The target is a STAS/SEC14 domain-containing protein from Bacillaceae.

Target sequence: MYQTRILEHQDIIDRLVSEIANSVFEEHPGLVELYGEKGRSQAMADLQKHFHFLQTAFRMQAPEIFTDHVKWLYNVLSSRRIDIRYVITGLSEMKKRVGQLPPVKESFYCSCISEAIHWLSESCPS

Starting nanobody, numbered sequentially along the chain: EVQLVESGGGLVQAGGSLRLSCVASGISVRTSALAWYRQPPGNERDWVATIYRDKTLYADSVKGRFTVSRDNAKNTLYLQMNSLEPEDTATYYCWDQFRDIWGQGTLVTVSS

A model of the two together, with the target as the first chain:
Amino acid sequence: MYQTRILEHQDIIDRLVSEIANSVFEEHPGLVELYGEKGRSQAMADLQKHFHFLQTAFRMQAPEIFTDHVKWLYNVLSSRRIDIRYVITGLSEMKKRVGQLPPVKESFYCSCISEAIHWLSESCPS
Amino acid sequence: EVQLVESGGGLVQAGGSLRLSCVASGISVRTSALAWYRQPPGNERDWVATIYRDKTLYADSVKGRFTVSRDNAKNTLYLQMNSLEPEDTATYYCWDQFRDIWGQGTLVTVSS
Repeated sequence: MYQTRILEHQDIIDRLVSEIANSVFEEHPGLVELYGEKGRSQAMADLQKHFHFLQTAFRMQAPEIFTDHVKWLYNVLSSRRIDIRYVITGLSEMKKRVGQLPPVKESFYCSCISEAIHWLSESCPS
Repeated sequence: EVQLVESGGGLVQAGGSLRLSCVASGISVRTSALAWYRQPPGNERDWVATIYRDKTLYADSVKGRFTVSRDNAKNTLYLQMNSLEPEDTATYYCWDQFRDIWGQGTLVTVSS
């Protein structure tokens, strides 16, 4: 049994998630072939999870919750030989858009996202 | 395989206390971000508390009455509920946020 709305600013986040998913699929058109008709809804669900982890990290003042989430996701995707470039694209697009949140959340989220992108760039083979 | 199993629910009088347990397997309660949620009858699931490392956080509605804790040796998460009120009546779930895994829930009924 799952909750349908658990995030503060859910209406804003829903819109951002839709915009980000559109941008990810524009940059990575092969994702449609990989995931079929459900690819966009799965990408949007994954982006909602990223925002949920950011909210938990912010509430607990524990940025490592988000970086641990990204490290775990990288390990899962790597073990399945899934290209992590779309994850980096999604995080980059999130970073561009968190300015629509209150300033204290924007600053915290932006810092968490930047650290995660940095870790992925340093840890992933090219 | 990751599995979470809640227990300890039951019928309790208003003002009473109850302790819920969530036994984990396939993960370590020491290093996971674990939460308690509750679903009142006919309502959506509400966040109750989260524990991660040495940090805890509570919903305003339960702060001061509920305490989340864990026993690393037993790989078990606890929710101590004191000063229970009828509005605390719900099915209580534990949740591993990293893996998005829920337990099956345990029912708590608080009678007035």

All structures and binding changes here are computational predictions, not experimental observations.

## Mutant 1: Y52E

Carrying Y52E, the binder is predicted to attach far less firmly. In the parent, which is the starting nanobody, Tyr52 of CDR2 lies against the target's Met60, Glu64 and Ile65 and hydrogen-bonds to its Asp68. The mutant cannot be placed reliably. Trading a ring for a negative charge beside two acidic residues is a plausible cause.

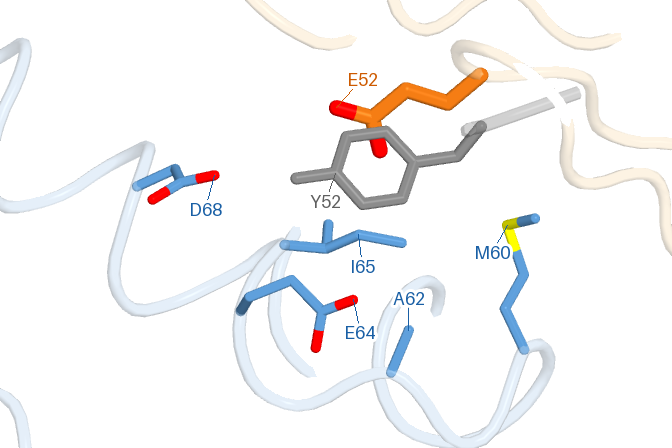
Y52E with the old side chain in gray, the new one in orange, and target residues including Met60, Glu64, Ile65 and Asp68 in blue. The close-ups each come from a single predicted structure, whose polar contacts are dashed; the text counts only contacts that most of the models share.

## Mutant 2: R99G

The predicted effect of R99G on binding is about neutral. Arg99 in CDR3 only grazes the target's Trp72, and glycine does the same, so the long, charged side chain seems to contribute little. The parent stays.

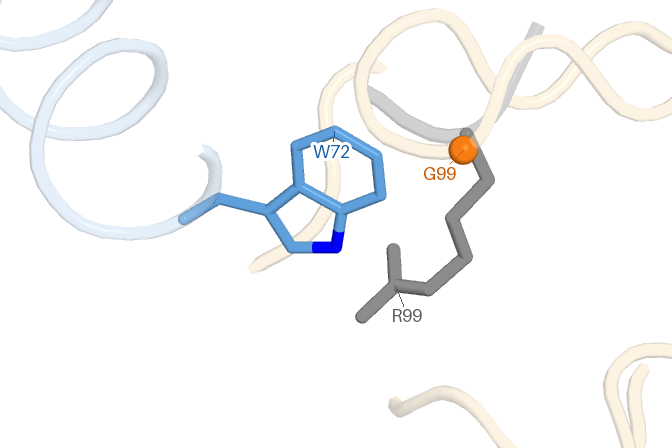
R99G beside the target's Trp72.

## Mutant 3: L57I and Q97R

L57I with Q97R comes out as strongly unfavorable for predicted binding. The parent's Leu57, in CDR2, rests on the target's Arg59 and Met60. Its Gln97, in CDR3, touches the target's Phe53 and Thr56 and hydrogen-bonds to that threonine. No dependable pose emerges for the mutant. Arginine may be too long to make the same bond, but isoleucine's branching could also matter.

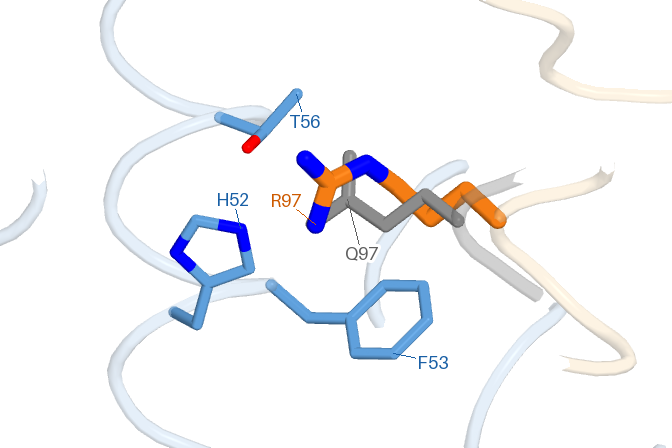
Q97R with the target's His52, Phe53 and Thr56.

## Mutant 4: Y52S and L57F

With Y52S and L57F, the binder behaves in the model as a badly compromised version of the parent. Serine is too short to span Tyr52's contacts from the target's Met60 to Asp68, while phenylalanine adds bulk beside its Arg59. The binding position becomes uncertain, and either edit could be responsible.

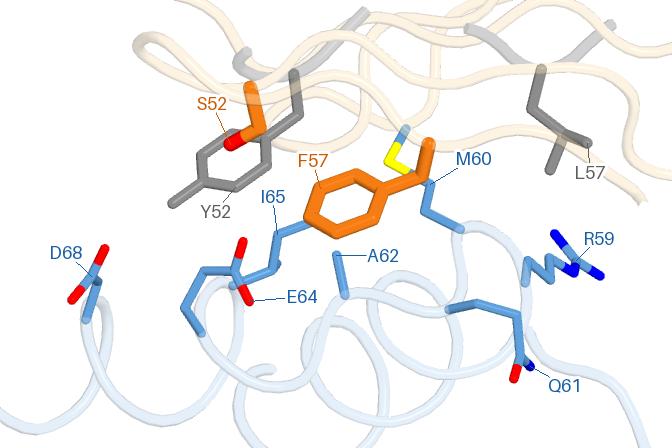
Y52S and L57F along the target's Arg59, Met60, Glu64, Ile65 and Asp68.

## Mutant 5: Y52R

The Y52R mutant looks like a far worse binder than the parent in the prediction. Arginine might seem a natural partner for the target's Glu64 and Asp68, yet no convincing complex forms. With both charges faring poorly, this parent probably relies on the way tyrosine fits against the target's Met60 and Ile65.

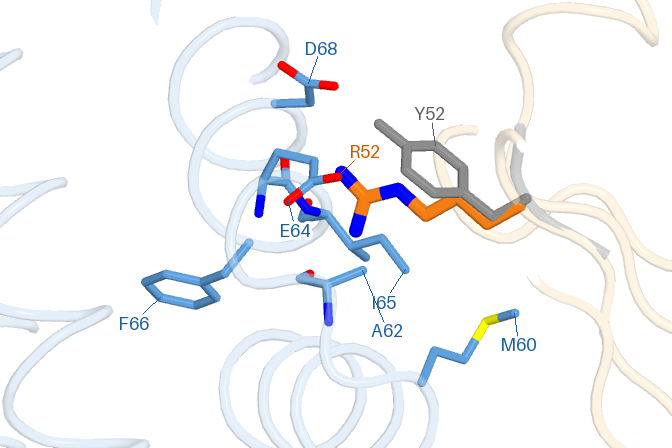
Y52R, overlaid on the parent's pose, with the target's Met60, Glu64, Ile65 and Asp68.

## Mutant 6: T50L and L57T

Carrying T50L and L57T, the binder is expected to attach about as firmly as the parent. Thr50 in CDR2 touches the target's Met60, and leucine extends that reach to the target's Thr56 and Arg59. The binder's Thr57 keeps leucine's contacts and adds a hydrogen bond to the Arg59 backbone. Framework Trp47 also meets Arg59, while Tyr52 loses the target's Glu64. The added contacts bring no net gain, and the parent stays.

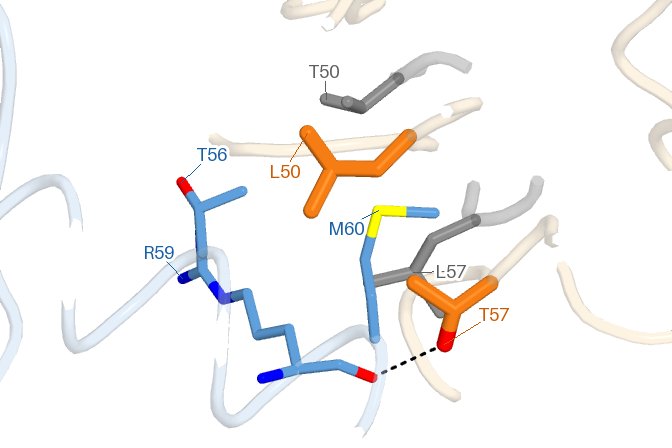
T50L and L57T against the target's Thr56, Arg59 and Met60.

## Mutant 7: Y52N and R99L

The computed effect of Y52N with R99L is a large reduction in binding. Asparagine can hydrogen-bond but lacks the reach and surface of Tyr52, and the pose is left unresolved. Since Arg99 only skims the target's Trp72 and tolerates glycine, position 52 is the likelier cause in this parent.

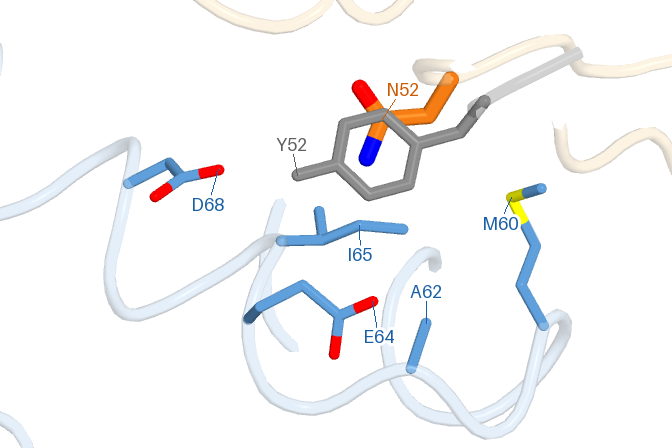
Y52N near the target's Met60, Glu64, Ile65 and Asp68.

## Mutant 8: Y52N and D100L

Y52N paired with D100L is also strongly unfavorable in the prediction. The parent's Asp100, in CDR3, has only marginal contact with the target's Tyr2 and Lys49. Again the mutant has no trustworthy placement. The shared edit points toward the loss of Tyr52's contacts, although neither pairing isolates it.

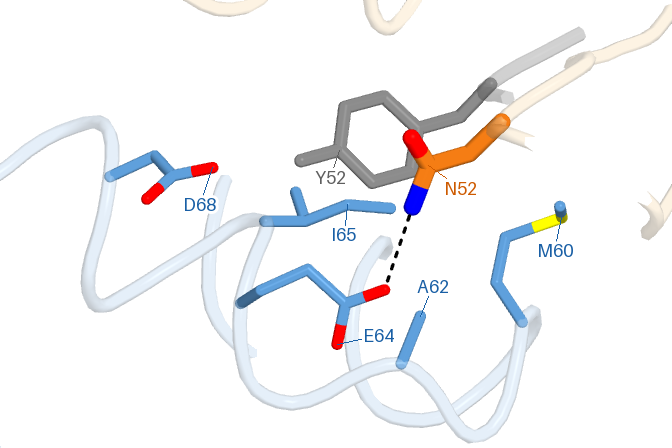
Y52N facing the target's Met60, Glu64, Ile65 and Asp68.

## Mutant 9: F98L and R99I

The F98L and R99I mutant behaves as a weaker binder in the model. Phe98 in CDR3 lies against the target's Phe53, Asp68 and His69. Leucine keeps Phe53 but gives up the others for Trp72, which the binder's Ile99 now also presses against. The binder's Trp95 picks up the target's Ile6. These new greasy contacts may not make up for the aromatic ring, though the two edits cannot be separated.

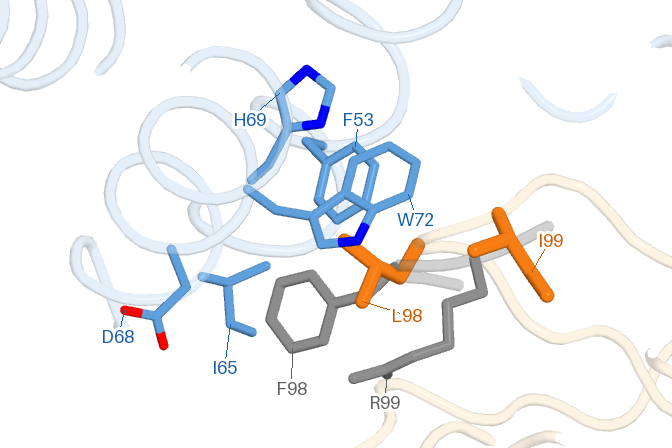
F98L and R99I with the target's Phe53, Asp68, His69 and Trp72.

## Mutant 10: A33L and T50M

With A33L and T50M, the mutant looks like a better binder than the parent in the prediction. Ala33 in CDR1 makes no lasting contact, whereas leucine reaches the target's Phe53, Thr56 and Ile65. Met50 touches the target's Met60, as threonine did, and the binder's Trp95 shifts from the target's His52 to Arg5. Filling space over a largely hydrophobic patch is a reasonable explanation, but the credit belongs to the pair. Both edits carry into the new parent.

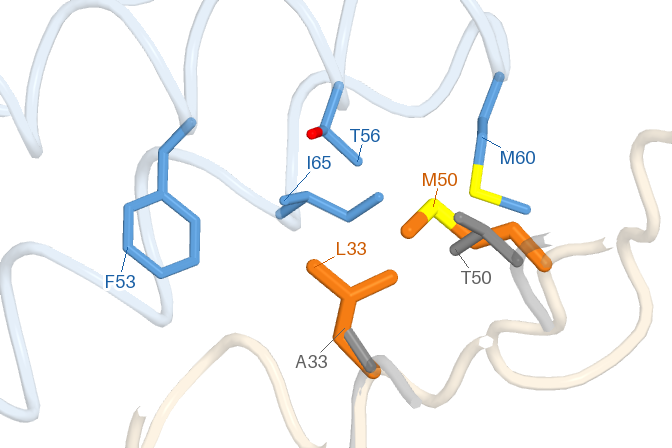
A33L and T50M against the target's Phe53, Thr56, Met60 and Ile65.

## Mutant 11: Y52A and T56I

Carrying Y52A and T56I, the binder is predicted to hold the target far less firmly. Alanine only brushes the target's Met60 and Ile65, losing Tyr52's contact with Glu64 and its hydrogen bond to Asp68. The binder's own Thr56, in CDR2, was just within reach of Met60, and isoleucine finds no steady partner. Contacts appear to be removed with nothing to replace them.

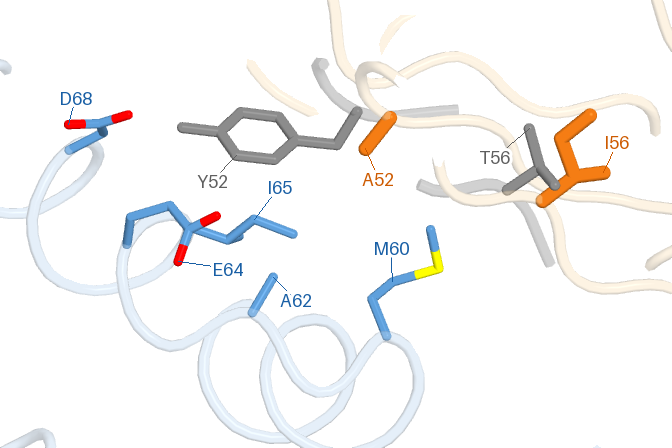
Y52A and T56I with the target's Met60, Glu64, Ile65 and Asp68.

## Mutant 12: I51V and L57F

The modelled effect of I51V with L57F is a reduction in binding. Position 51 in CDR2 grazes the target's Met60 with either side chain. Phe57 keeps leucine's contact with the target's Arg59 but loses Met60, suggesting that a ring fits poorly here. The binder's Lys55 and Trp95 gain the target's Ala62 and His52 respectively, while Tyr52 loses Glu64.

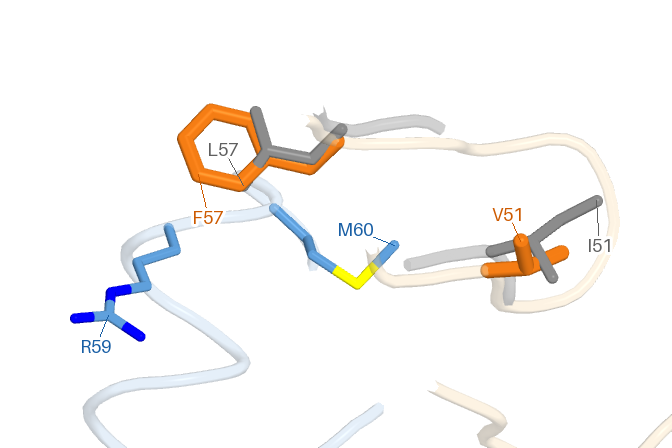
L57F and I51V beside the target's Arg59 and Met60.

## Mutant 13: L33Q and Y52W

L33Q with Y52W registers as strongly unfavorable for predicted binding. Glutamine puts a polar group where Leu33 covers the target's Phe53, Thr56 and Ile65. Tryptophan is bulkier than Tyr52 and lacks its hydroxyl for the target's Asp68. Either could explain why the model cannot settle on a pose.

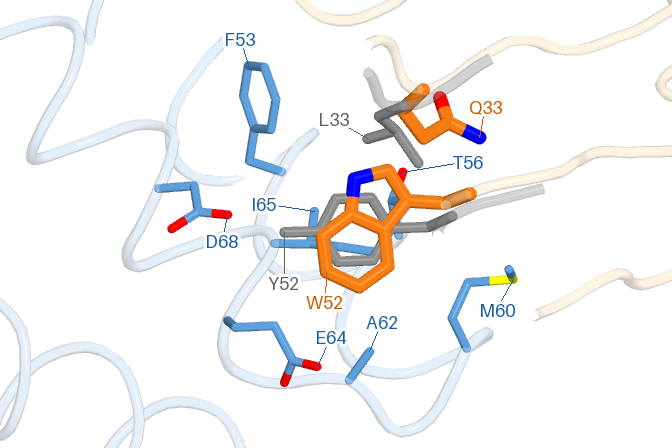
Y52W and L33Q with the target's Phe53, Thr56, Met60, Ile65 and Asp68.

## Mutant 14: M50T and L57E

The mutant with M50T and L57E behaves as an improved binder in the model. Position 50 returns to threonine and still touches the target's Met60. Glu57 has lighter contact with the target's Arg59 and Met60 than leucine did. Elsewhere, the binder's Trp47 gains Arg59, Lys55 forms a salt bridge with Glu64, and Trp95 regains His52, while Tyr52 loses Met60 and Glu64.

Glutamate may suit the positive charge of Arg59, but no salt bridge between them appears, so the gain could instead come from the rearrangement. This becomes the parent, differing from the start by A33L and L57E.

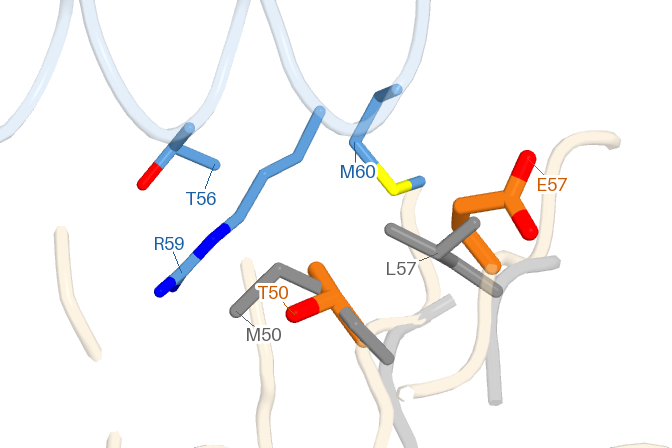
M50T and L57E near the target's Thr56, Arg59 and Met60.

## Mutant 15: Y52N

On this parent, Y52N looks like a better binder in the prediction. Tyr52 is by now down to touching the target's Ile65 and hydrogen-bonding to Asp68, and asparagine merely skims Met60 and Ile65. The gains are elsewhere: the binder's Trp95 and Trp102 meet the target's Ile6, and Gln97 hydrogen-bonds to the backbone of its His52. Meanwhile, the binder's Leu33 loses Phe53, Arg53 loses a salt bridge to Asp68, and Lys55 loses a backbone hydrogen bond to Gln61.

A smaller residue may let the nanobody reseat once it depends less on tyrosine. Mutants 7 and 8 lacked Leu33 and Glu57 and each had a second edit, so the setting appears to matter. Y52N is carried forward.

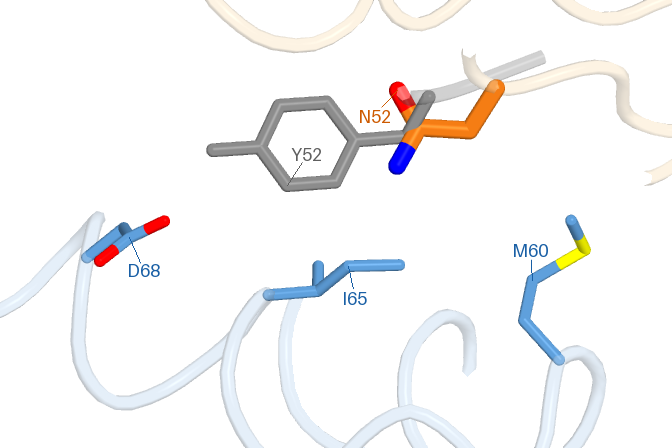
Y52N with the target's Met60, Ile65 and Asp68.

## Mutant 16: E57W and D100N

Carrying E57W and D100N, the binder is expected to attach far less firmly. In this parent, Glu57 rests against the target's Met60, while Asp100 has no persistent contact. The mutant gives no reliable pose. Tryptophan's bulk is the likelier problem, in line with both mutants containing Phe57, though it is not tested alone.

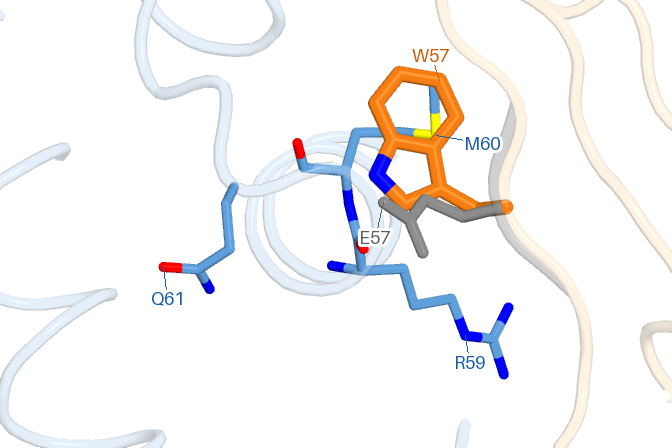
E57W, overlaid on the parent's pose, with the target's Arg59, Met60 and Gln61.

## Mutant 17: L33Y and T56K

The predicted effect of L33Y with T56K is a large reduction in binding. Leu33 sits against the target's Thr56 and Ile65, where tyrosine may be too large. Lysine adds length and charge at the binder's position 56, which only grazed the target's Met60. The complex is too uncertain to tell which matters more.

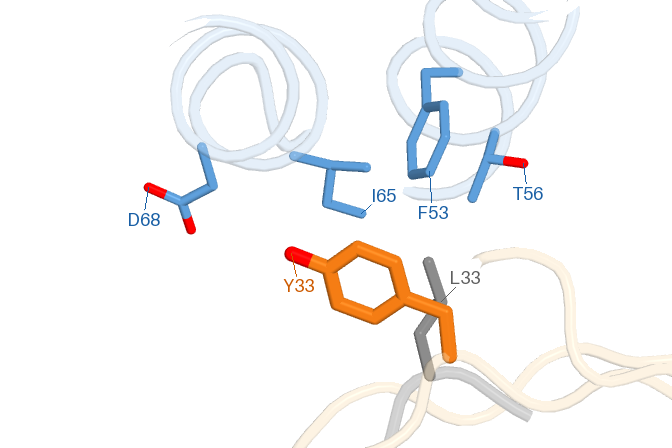
L33Y among the target's Phe53, Thr56, Ile65 and Asp68.

## What the predictions favor

The best design is mutant 15, carrying A33L, Y52N and L57E. It is predicted to bind far better than the start, with a confidently modelled interface.

Final sequence: EVQLVESGGGLVQAGGSLRLSCVASGISVRTSLLAWYRQPPGNERDWVATINRDKTEYADSVKGRFTVSRDNAKNTLYLQMNSLEPEDTATYYCWDQFRDIWGQGTLVTVSS

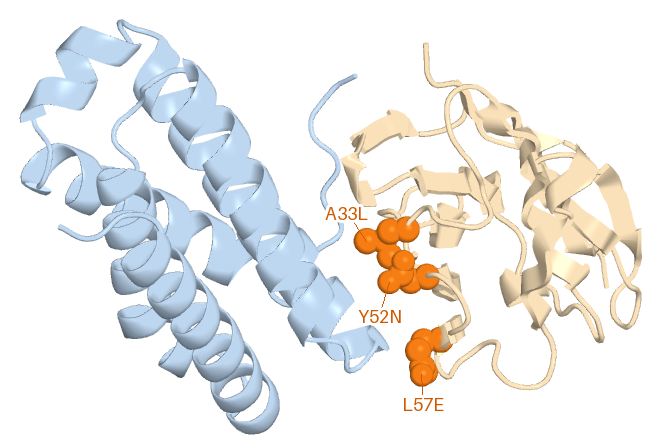
The final complex, with the target in pale blue, the binder in pale orange and side chains that differ from the start as orange spheres.

The predictions favor covering the target's helical surface from His52 to Ile65. A medium-sized hydrophobic side chain, Leu33, meets the target's Thr56 and Ile65, and aromatic Phe98 meets its Phe53. Gln97 supplies hydrogen bonds to the target's Thr56 and His52 backbone. Around the target's Met60 sit the binder's modestly sized Thr50 and Glu57, along with Lys55, which bonds to the Met60 backbone.

The framework matters too. The binder's Tyr37 hydrogen-bonds to the target's Arg59, and Trp47 lies against it. Near the target's N-terminus, acidic Glu44 pairs with Arg5, while the aromatic Tyr37, Trp102 and CDR3 Trp95 surround Ile6.

The designs argue against large rings at binder position 57, glutamine or tyrosine at 33, and replacing Gln97 or Phe98, though all of this evidence comes from paired edits. At position 52, neither glutamate nor arginine suits the starting binder. Tyrosine is favored there at first, and asparagine only once Leu33 and Glu57 are in place.